# Design review: a minibinder for a DUF1266 protein

The target was a DUF1266 domain-containing protein from Actinomycetes.

Target sequence: MTCREEWANTQKRLLDADMVSPVWEFALSVRRSLAQDFAGSVELGHWRQVAECVLCDNAAQATEPRITPDGVTPARPRSTAEVEPQVAGVQRLIGRIARYEARFRADGLLADNAFVRSVEAWDYGRASAMARFGLSARYCTLQEAEQAVVAAGRASRQNYRSWQEFSAAYILGRCLHFDEEEFGSWYEDMLTAHRVLTTDPAGPWLTIPWN

Starting binder sequence: MSREEMLEQMREQLEAFAKKKGYSEEDVEEAMEMIENMDPKDLDLPDKLPKNSAVRFLIIYLFFFFVF

The predicted pose of the binder on its target:
């Protein structure tokens, strides 16, 4: 596979938000649904409980056949015991998301009553960067780079409401990928960039409207 | 716009930001060189930036906007 082909494949996956984990998006979607249904803040214990219920309900209603060496086994419901490792993993993830967001609120990346709705921004931000990398390295044409940047922006505007919301979502996606709770120099650099971009009248966030 | 014009626009953006942070023109040149030579298979781009914090910061800055 050539560098051009690798660039094109990676760019398509990023623009489709296919590089973020489905389990992260599942956990976040459960919270979005709870916030809608209950018109308020989502308590950590309730979020964990509903995620468990959804996972157990999905397992009880499994419709996909399993293929074994002895043939095709029809789909069958899975017991709570069979799904327990998955539930435990999602409940740990929910805890990590809550801790990352508590730090984000302390640092001003999130308002006290806000939360990150999705982490597709991590892929969209990387798609924008990948277009620049490809153009600079000659992996793509100018037209391809422009199309990719425009597509990343369009997807981001469809999923986020502001530069600040996009930034918090990007940073959370990175935290989830690296399981990073130390908030080291990389986090401090991202926080500094966020603060500069929110305040610099000549910078892209204040000269390029989100909409 | 040509490829060269877009790369010059990107360099100018990095130079303006570097000036505010007190970074050198050599830091900007290193960032531009890294961008040009980035492997498209590096899916974890921010974690593969160099230890030079000025270069790392300049590249992070580019992730946060959608226009050339």
């Amino acid at each position: 596979m050539t560098c051009r082909e690798e660039w094109a494949n990676t760019q398509k996956r990023l623009l489709d938000a296919d590089m973020v984990s489905p389990v992260w998006e599942f956990a976040l979607s459960v919270r979005r649904s709870l916030a809608q249904d209950f018109a308020g803040s989502v308590e950590l214990g309730h979020w964990r409980q509903v995620a468990e219920c959804v996972l157990c309900d999905n397992a009880a209603q499994a419709t996909e056949p399993r293929i074994t060496p002895d043939g095709v086994t029809p789909a069958r419901p899975r017991s709570t015991a069979e799904v327990e490792p998955q539930v435990a993993g999602v409940q740990r993830l929910i805890g990590r998301i809550a801790r990352y967001e508590a730090r984000f609120r302390a640092d001003g990346l999130l308002a006290d009553n806000a939360f990150v709705r999705s982490v597709e921004a991590w892929d969209y931000g990387r798609a924008s960067a990948m277009a620049r990398f490809g153009l600079s390295a000659r992996y793509c044409t100018l037209q391809e780079a422009e199309q990719a940047v425009v597509a990343a922006g369009r997807a981001s505007r469809q999923n986020y409401r502001s530069w600040q919301e996009f930034s918090a979502a990007y940073i959370l996606g990175r935290c989830l990928h690296f399981d990073e709770e130390e908030f080291g120099s990389w986090y401090e650099d991202m926080l500094t960039a966020h603060r500069v971009l929110t305040t610099d009248p000549a910078g892209p966030w204040l000269t390029i409207p989100w909409n | 716009m040509s490829r060269e014009e877009m790369l010059e626009q990107m360099r100018e953006q990095l130079e303006a930001f570097a000036k505010k942070k007190g970074y050198s023109e050599e830091d900007v040149e290193e960032a531009m060189e890294m961008i040009e030579n980035m492997d498209p298979k590096d899916l974890d781009l921010p974690d593969k930036l160099p230890k030079n914090s000025a270069v790392r910061f300049l590249i992070i800055y580019l992730f946060f906007f959608f226009v050339f």

Nothing was measured in a lab: structures and outcomes alike were computed predictions.

## Round 1: F57→Y

F57, in the binder's third helix, lay against target D189, T192 and A193. With the starting design as the template, the predicted binding outcome for F57→Y was a loss. The variant could not be placed reliably on the target. The added hydroxyl may have lacked room or a hydrogen-bond partner.

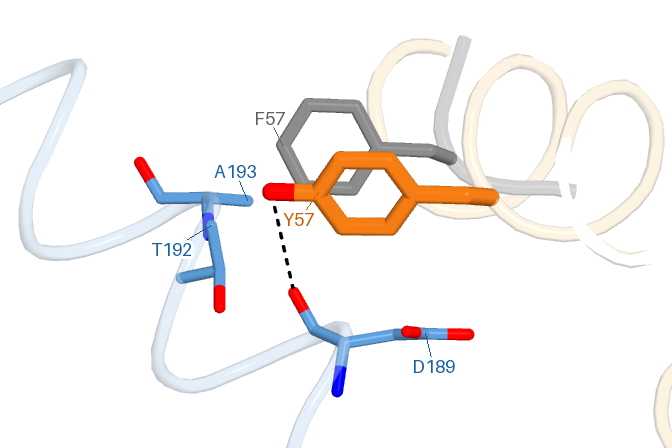
F57→Y beside target D189, T192 and A193, with the old side chain in gray, the new one in orange and target residues in blue. Each close-up shows one of several predicted models, with close polar atoms joined by dashes; the description keeps to bonds found in a majority of the models.

## Round 2: R3→S

R3, in the binder's first helix, hydrogen-bonded to the backbone of target L135 and S136 and touched target R138 despite their shared charge. The short version for R3→S was weaker predicted binding. No dependable pose emerged, but serine was probably too short to reach that backbone.

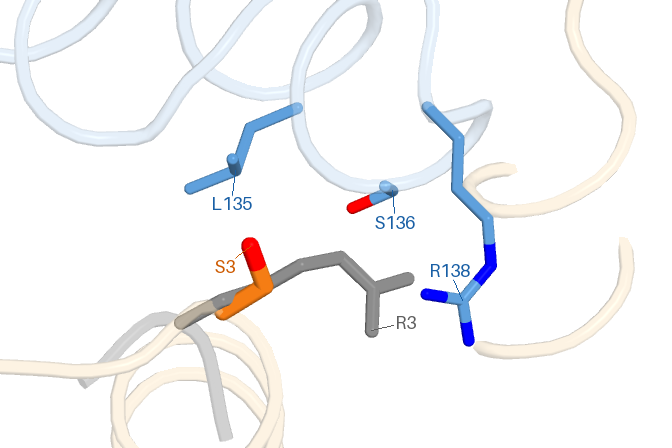
R3→S with target L135, S136 and R138.

## Round 3: D39→L

D39, in the binder's central loop, sat near the similarly charged target E6. Modelled binding worsened sharply with D39→L, and the binder's placement became uncertain. Removing a repulsion might have been expected to help, so the contacts did not explain this result.

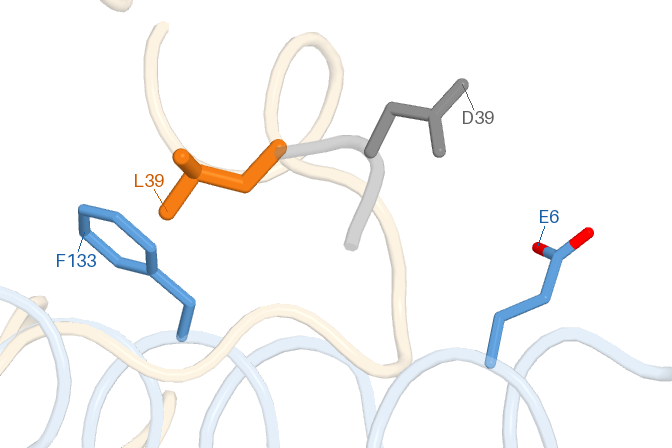
D39→L laid onto the earlier design's pose, with target E6 and F133.

## Round 4: F64→D

F64, in the binder's third helix, nestled among target Y170, M190, A193, L197 and W205. The F64→D variant was predicted to bind less strongly. Its contacts could not be established, but a small, charged side chain was presumably a poor fit for this hydrophobic pocket.

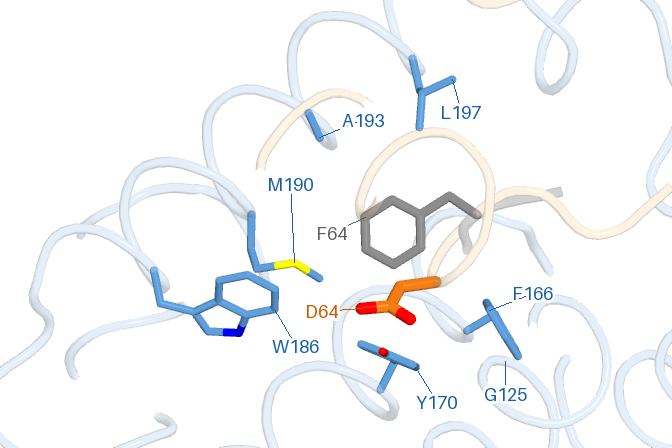
F64→D overlaid on the earlier pose, with target residues including Y170, M190, A193 and L197.

## Round 5: L62→K

L62, also in the binder's third helix, only grazed target R132. As far as predicted binding went, L62→K was detrimental. The variant had no well-defined placement. Lysine may have brought an unwelcome positive charge close to the target's arginine.

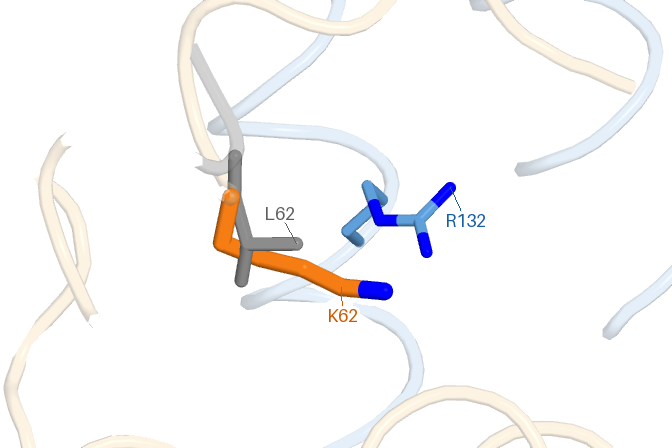
L62→K beside target R132.

## Round 6: L43→K

L43, in the binder's central loop, rested on target T10. Against the template, still the starting design, the computed outcome for L43→K was a large loss. No trustworthy pose was found, though the loop may have needed a nonpolar side chain here to settle against the target.

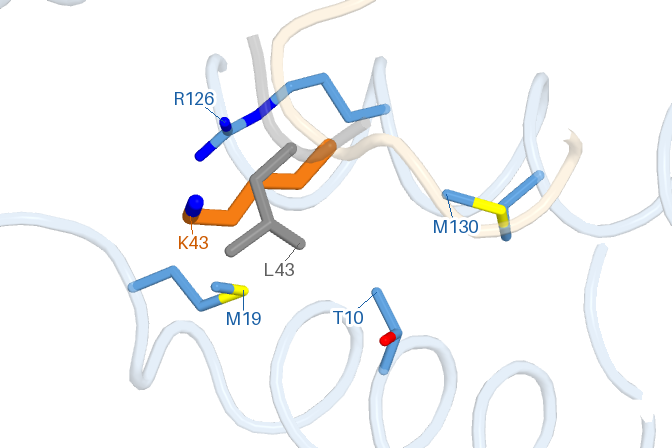
L43→K with target T10, M19, R126 and M130.

## Round 7: F65→Y

F65, near the end of the binder's third helix, touched target R132 and P204, and its backbone hydrogen-bonded to target S128. In short, F65→Y gave much better predicted binding, and the variant became the template.

Y65 lay against target L197 and P204, and its neighbours rearranged. Binder F66 gained a backbone hydrogen bond to target R132, while binder F68 occupied the pocket around target W163, F166 and W210 that F66 had filled. Binder K20 lost its salt bridge to target D200, and binder D39 moved clear of target E6. The new hydroxyl had no evident partner, so the benefit may have come from reseating the binder's C-terminus.

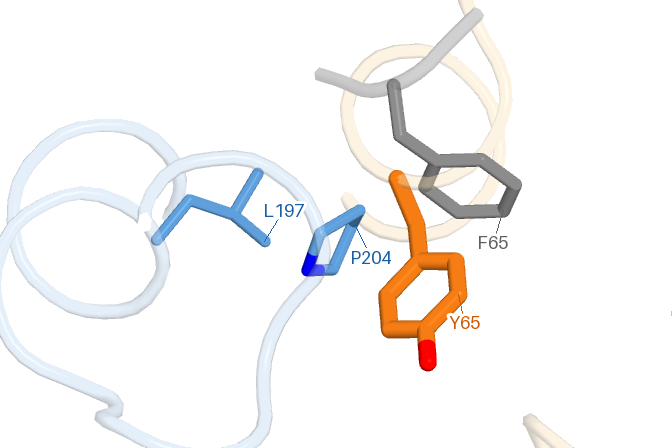
F65→Y with target L197 and P204, the old binder laid onto the new pose.

## Round 8: K41→Y

In the new template, binder loop residue K41 contacted target T10. Predicted binding fell steeply with K41→Y. The tyrosine touched target E6, T10 and M130 and hydrogen-bonded to the backbone of target W7, but binder P46 came away from target W186. Accommodating the ring may have displaced the loop, outweighing the added contacts.

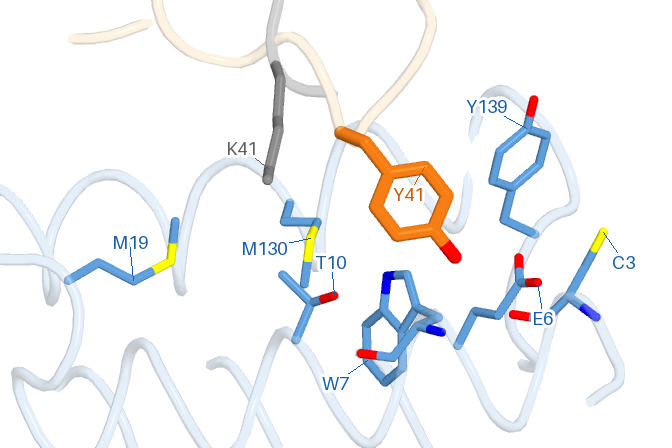
K41→Y among target residues including E6, W7, T10 and M130.

## Round 9: I60→R

I60, in the binder's third helix, sat against target W186, D189 and M190. The I60→R variant was expected to bind less strongly. Arginine still touched target W186 and M190 but pressed against target R174, and binder F63 lost contact with target Y170. Repulsion between the two arginines was a plausible cause.

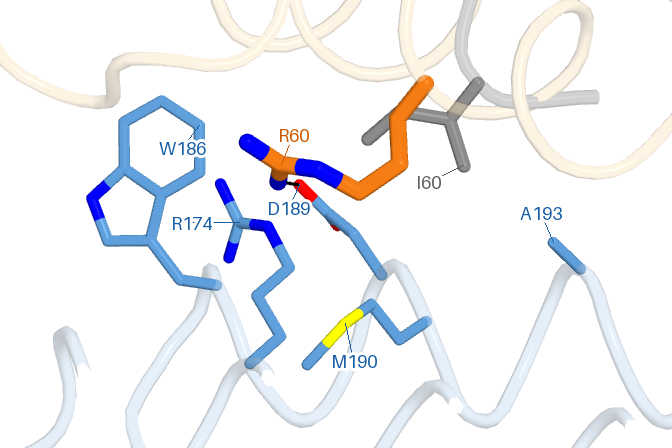
I60→R with target R174, W186, D189, M190 and A193.

## Round 10: R56→H

R56, in the binder's third helix, formed a salt bridge with target D189. For modelled binding, R56→H was strongly detrimental. Histidine leaned on target W186 instead, while binder I60 lost contact with target D189 and binder F68 with target F166. The shorter, mostly neutral side chain probably could not replace the charge pair that positioned this helix.

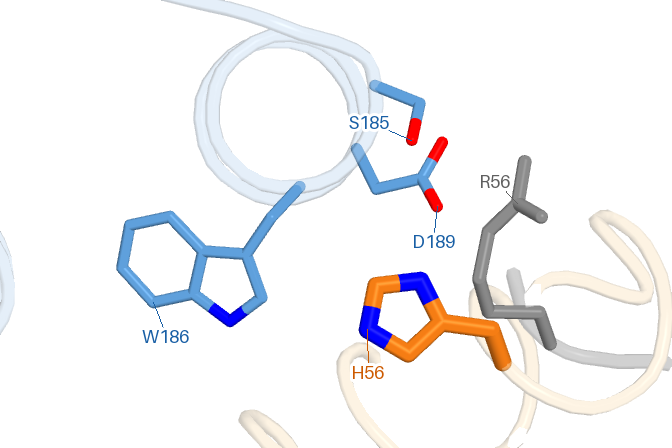
R56→H beside target S185, W186 and D189.

## Round 11: F68→E

F68, the binder's last residue, filled a pocket lined by target A152, G153, S156, W163, F166 and W210. Relative to the template, the predicted outcome for F68→E was a large loss. The variant's position was unresolved. Glutamate likely gave up the aromatic packing and would have been costly to bury.

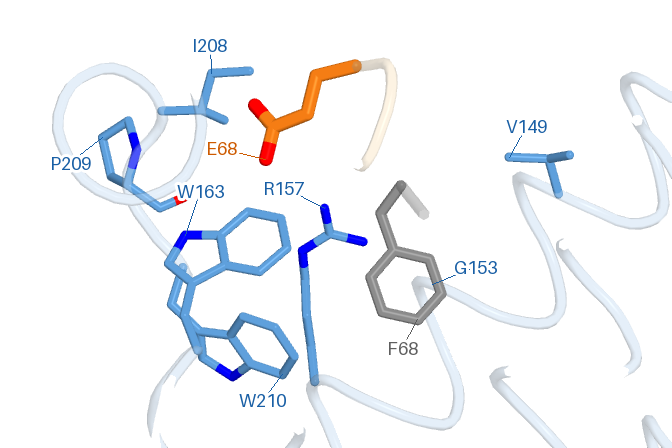
F68→E superimposed on the earlier pose, with target residues including G153, R157, W163 and W210.

## Round 12: K41→L

This substitution put leucine in place of binder K41, the loop residue touching target T10. The short version for K41→L was far weaker predicted binding. Leucine reached target E6, W7 and Y139, and binder K20 regained its salt bridge to target D200, so the contacts offered no clear explanation. As with tyrosine, losing a flexible, charged side chain may have disturbed the loop.

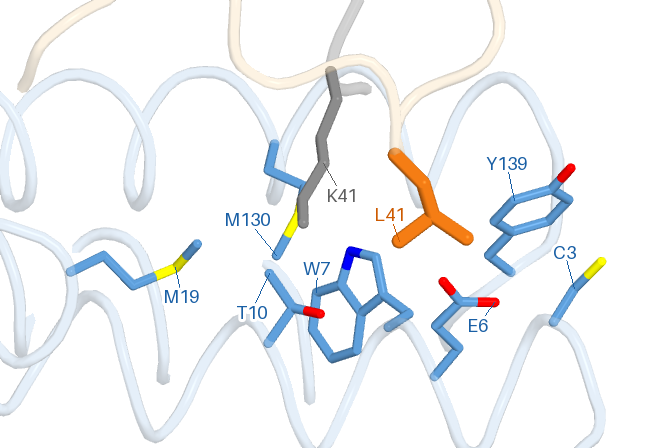
K41→L among target residues including E6, W7, T10 and Y139.

## Round 13: R3→M

Binder R3 still held the backbone of target L135 and S136 through hydrogen bonds. Computed binding worsened greatly with R3→M, leaving no reliable pose. Methionine offered length but no side-chain hydrogen-bond donor. Together with the serine result, this suggested that the position needed both reach and hydrogen bonding.

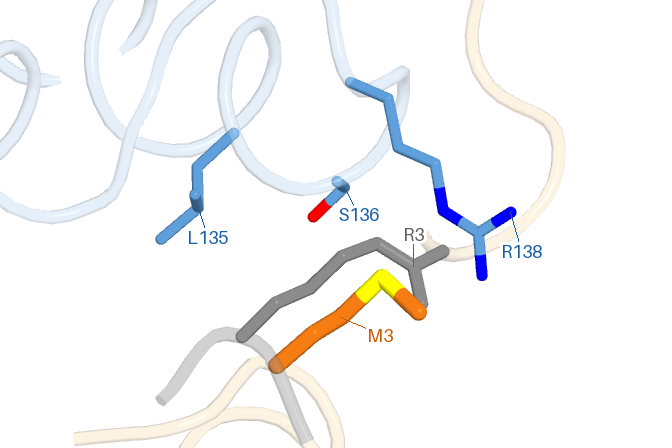
R3→M with target L135, S136 and R138.

## Round 14: F68→R

Arginine replaced binder F68, whose ring sat among target W163, F166 and W210. The F68→R variant was predicted to bind much less strongly. R68 touched target W163 and W210 and hydrogen-bonded to the latter's backbone, but it left target F166 and lay near the positive target R157. Binder V67 also lost its backbone hydrogen bond to target S128. With both charges disfavored, the pocket appeared to prefer a nonpolar ring.

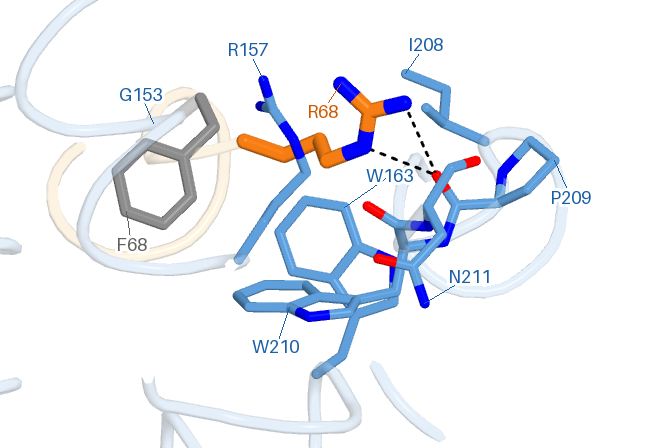
F68→R with target residues including R157, W163 and W210.

## Round 15: M6→L

M6, in the binder's first helix, lay across target R132, L135 and S136. As far as predicted binding went, M6→L was about neutral, and the template kept methionine. Leucine touched only target R132, while binder M1 gained a backbone hydrogen bond to target E146. Either the changes offset each other or the lost packing mattered little.

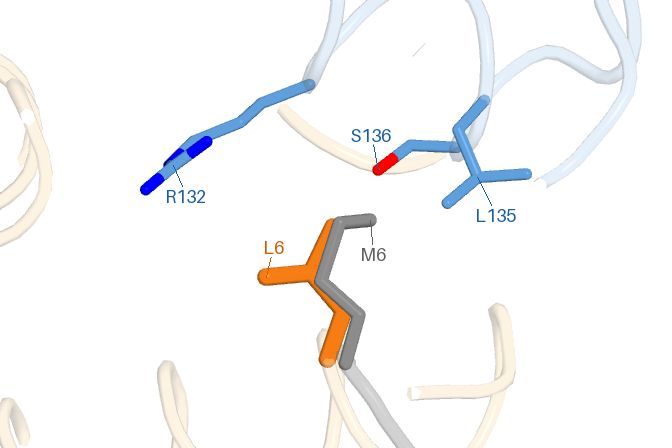
M6→L beside target R132, L135 and S136.

## Round 16: L62→T

In the template, binder L62 had no consistent contact with the target. The predicted binding outcome for L62→T was a large gain, and the substitution joined F65→Y in the template.

T62 and binder I59 both now met target F133, and binder Y61 reached target V196, although binder D44 lost a salt bridge to target R126. A smaller, uncharged side chain may have let the third helix sit closer, which the long, charged lysine tried on the starting design would not have allowed.

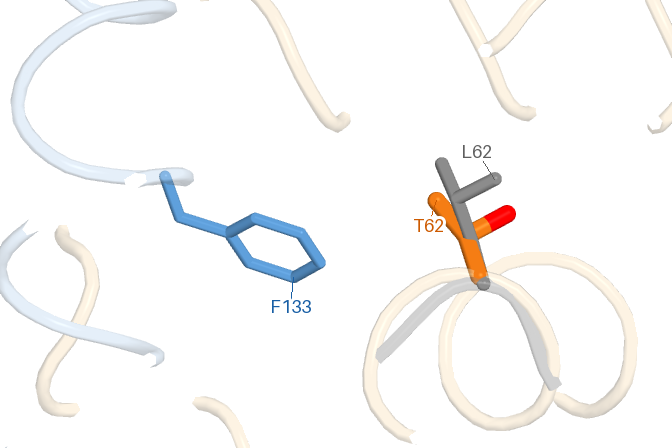
L62→T beside target F133.

## Round 17: I60→E

Binder I60 now rested on target D189 and M190. Modelled binding dropped sharply with I60→E. Glutamate kept the contact with target M190 and formed a salt bridge with target R174, but binder M10, I35 and D39 lost their respective contacts with target F133, S136 and Y139. The salt bridge probably did not repay the cost of burying a charge. As with arginine, a charged group seemed ill suited to this position.

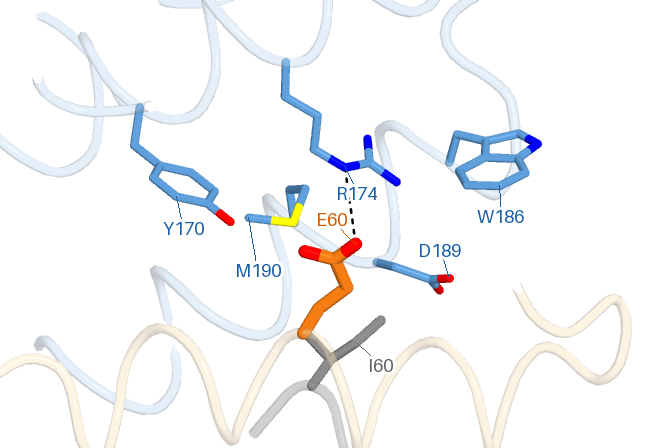
I60→E with target Y170, R174, W186, D189 and M190.

## The final design and what the target wants

The best design carried F65→Y and L62→T. It had a confidently modelled interface and was predicted to bind far better than the start.

Final binder sequence: MSREEMLEQMREQLEAFAKKKGYSEEDVEEAMEMIENMDPKDLDLPDKLPKNSAVRFLIIYTFFYFVF

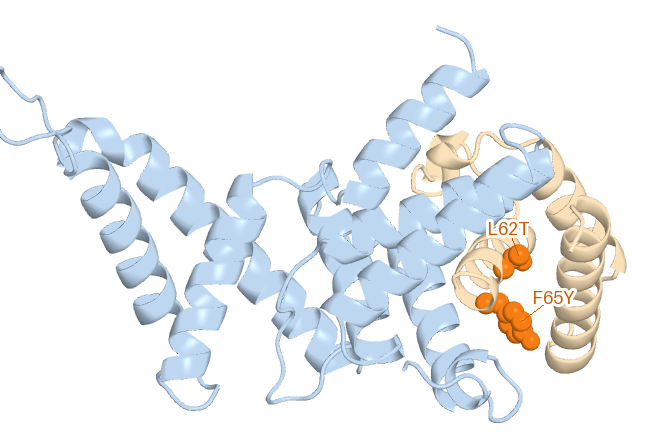
The final complex, with the target in pale blue, the binder in pale orange and the substituted side chains, Y65 and T62, as orange spheres.

The predictions favored an interface built on the binder's third helix and C-terminus. They preferred phenylalanine at binder position 64, in the pocket around target Y170, M190 and W205, and at position 68, in the pocket around target W163, F166 and W210. Along that helix they favored phenylalanine at 57, nonpolar isoleucine at 60, a small threonine at 62 and tyrosine at 65. Two binder arginines appeared to serve as polar anchors: R56 paired with target D189, and R3 bonded to the backbone of target L135 and S136. Binder position 6 tolerated leucine.

The predictions disfavored shortening or neutralizing either arginine, putting hydrophobic residues at binder loop positions 39 and 41, and every charge tried at binder positions 43, 60, 62, 64 and 68, even one that made a new salt bridge.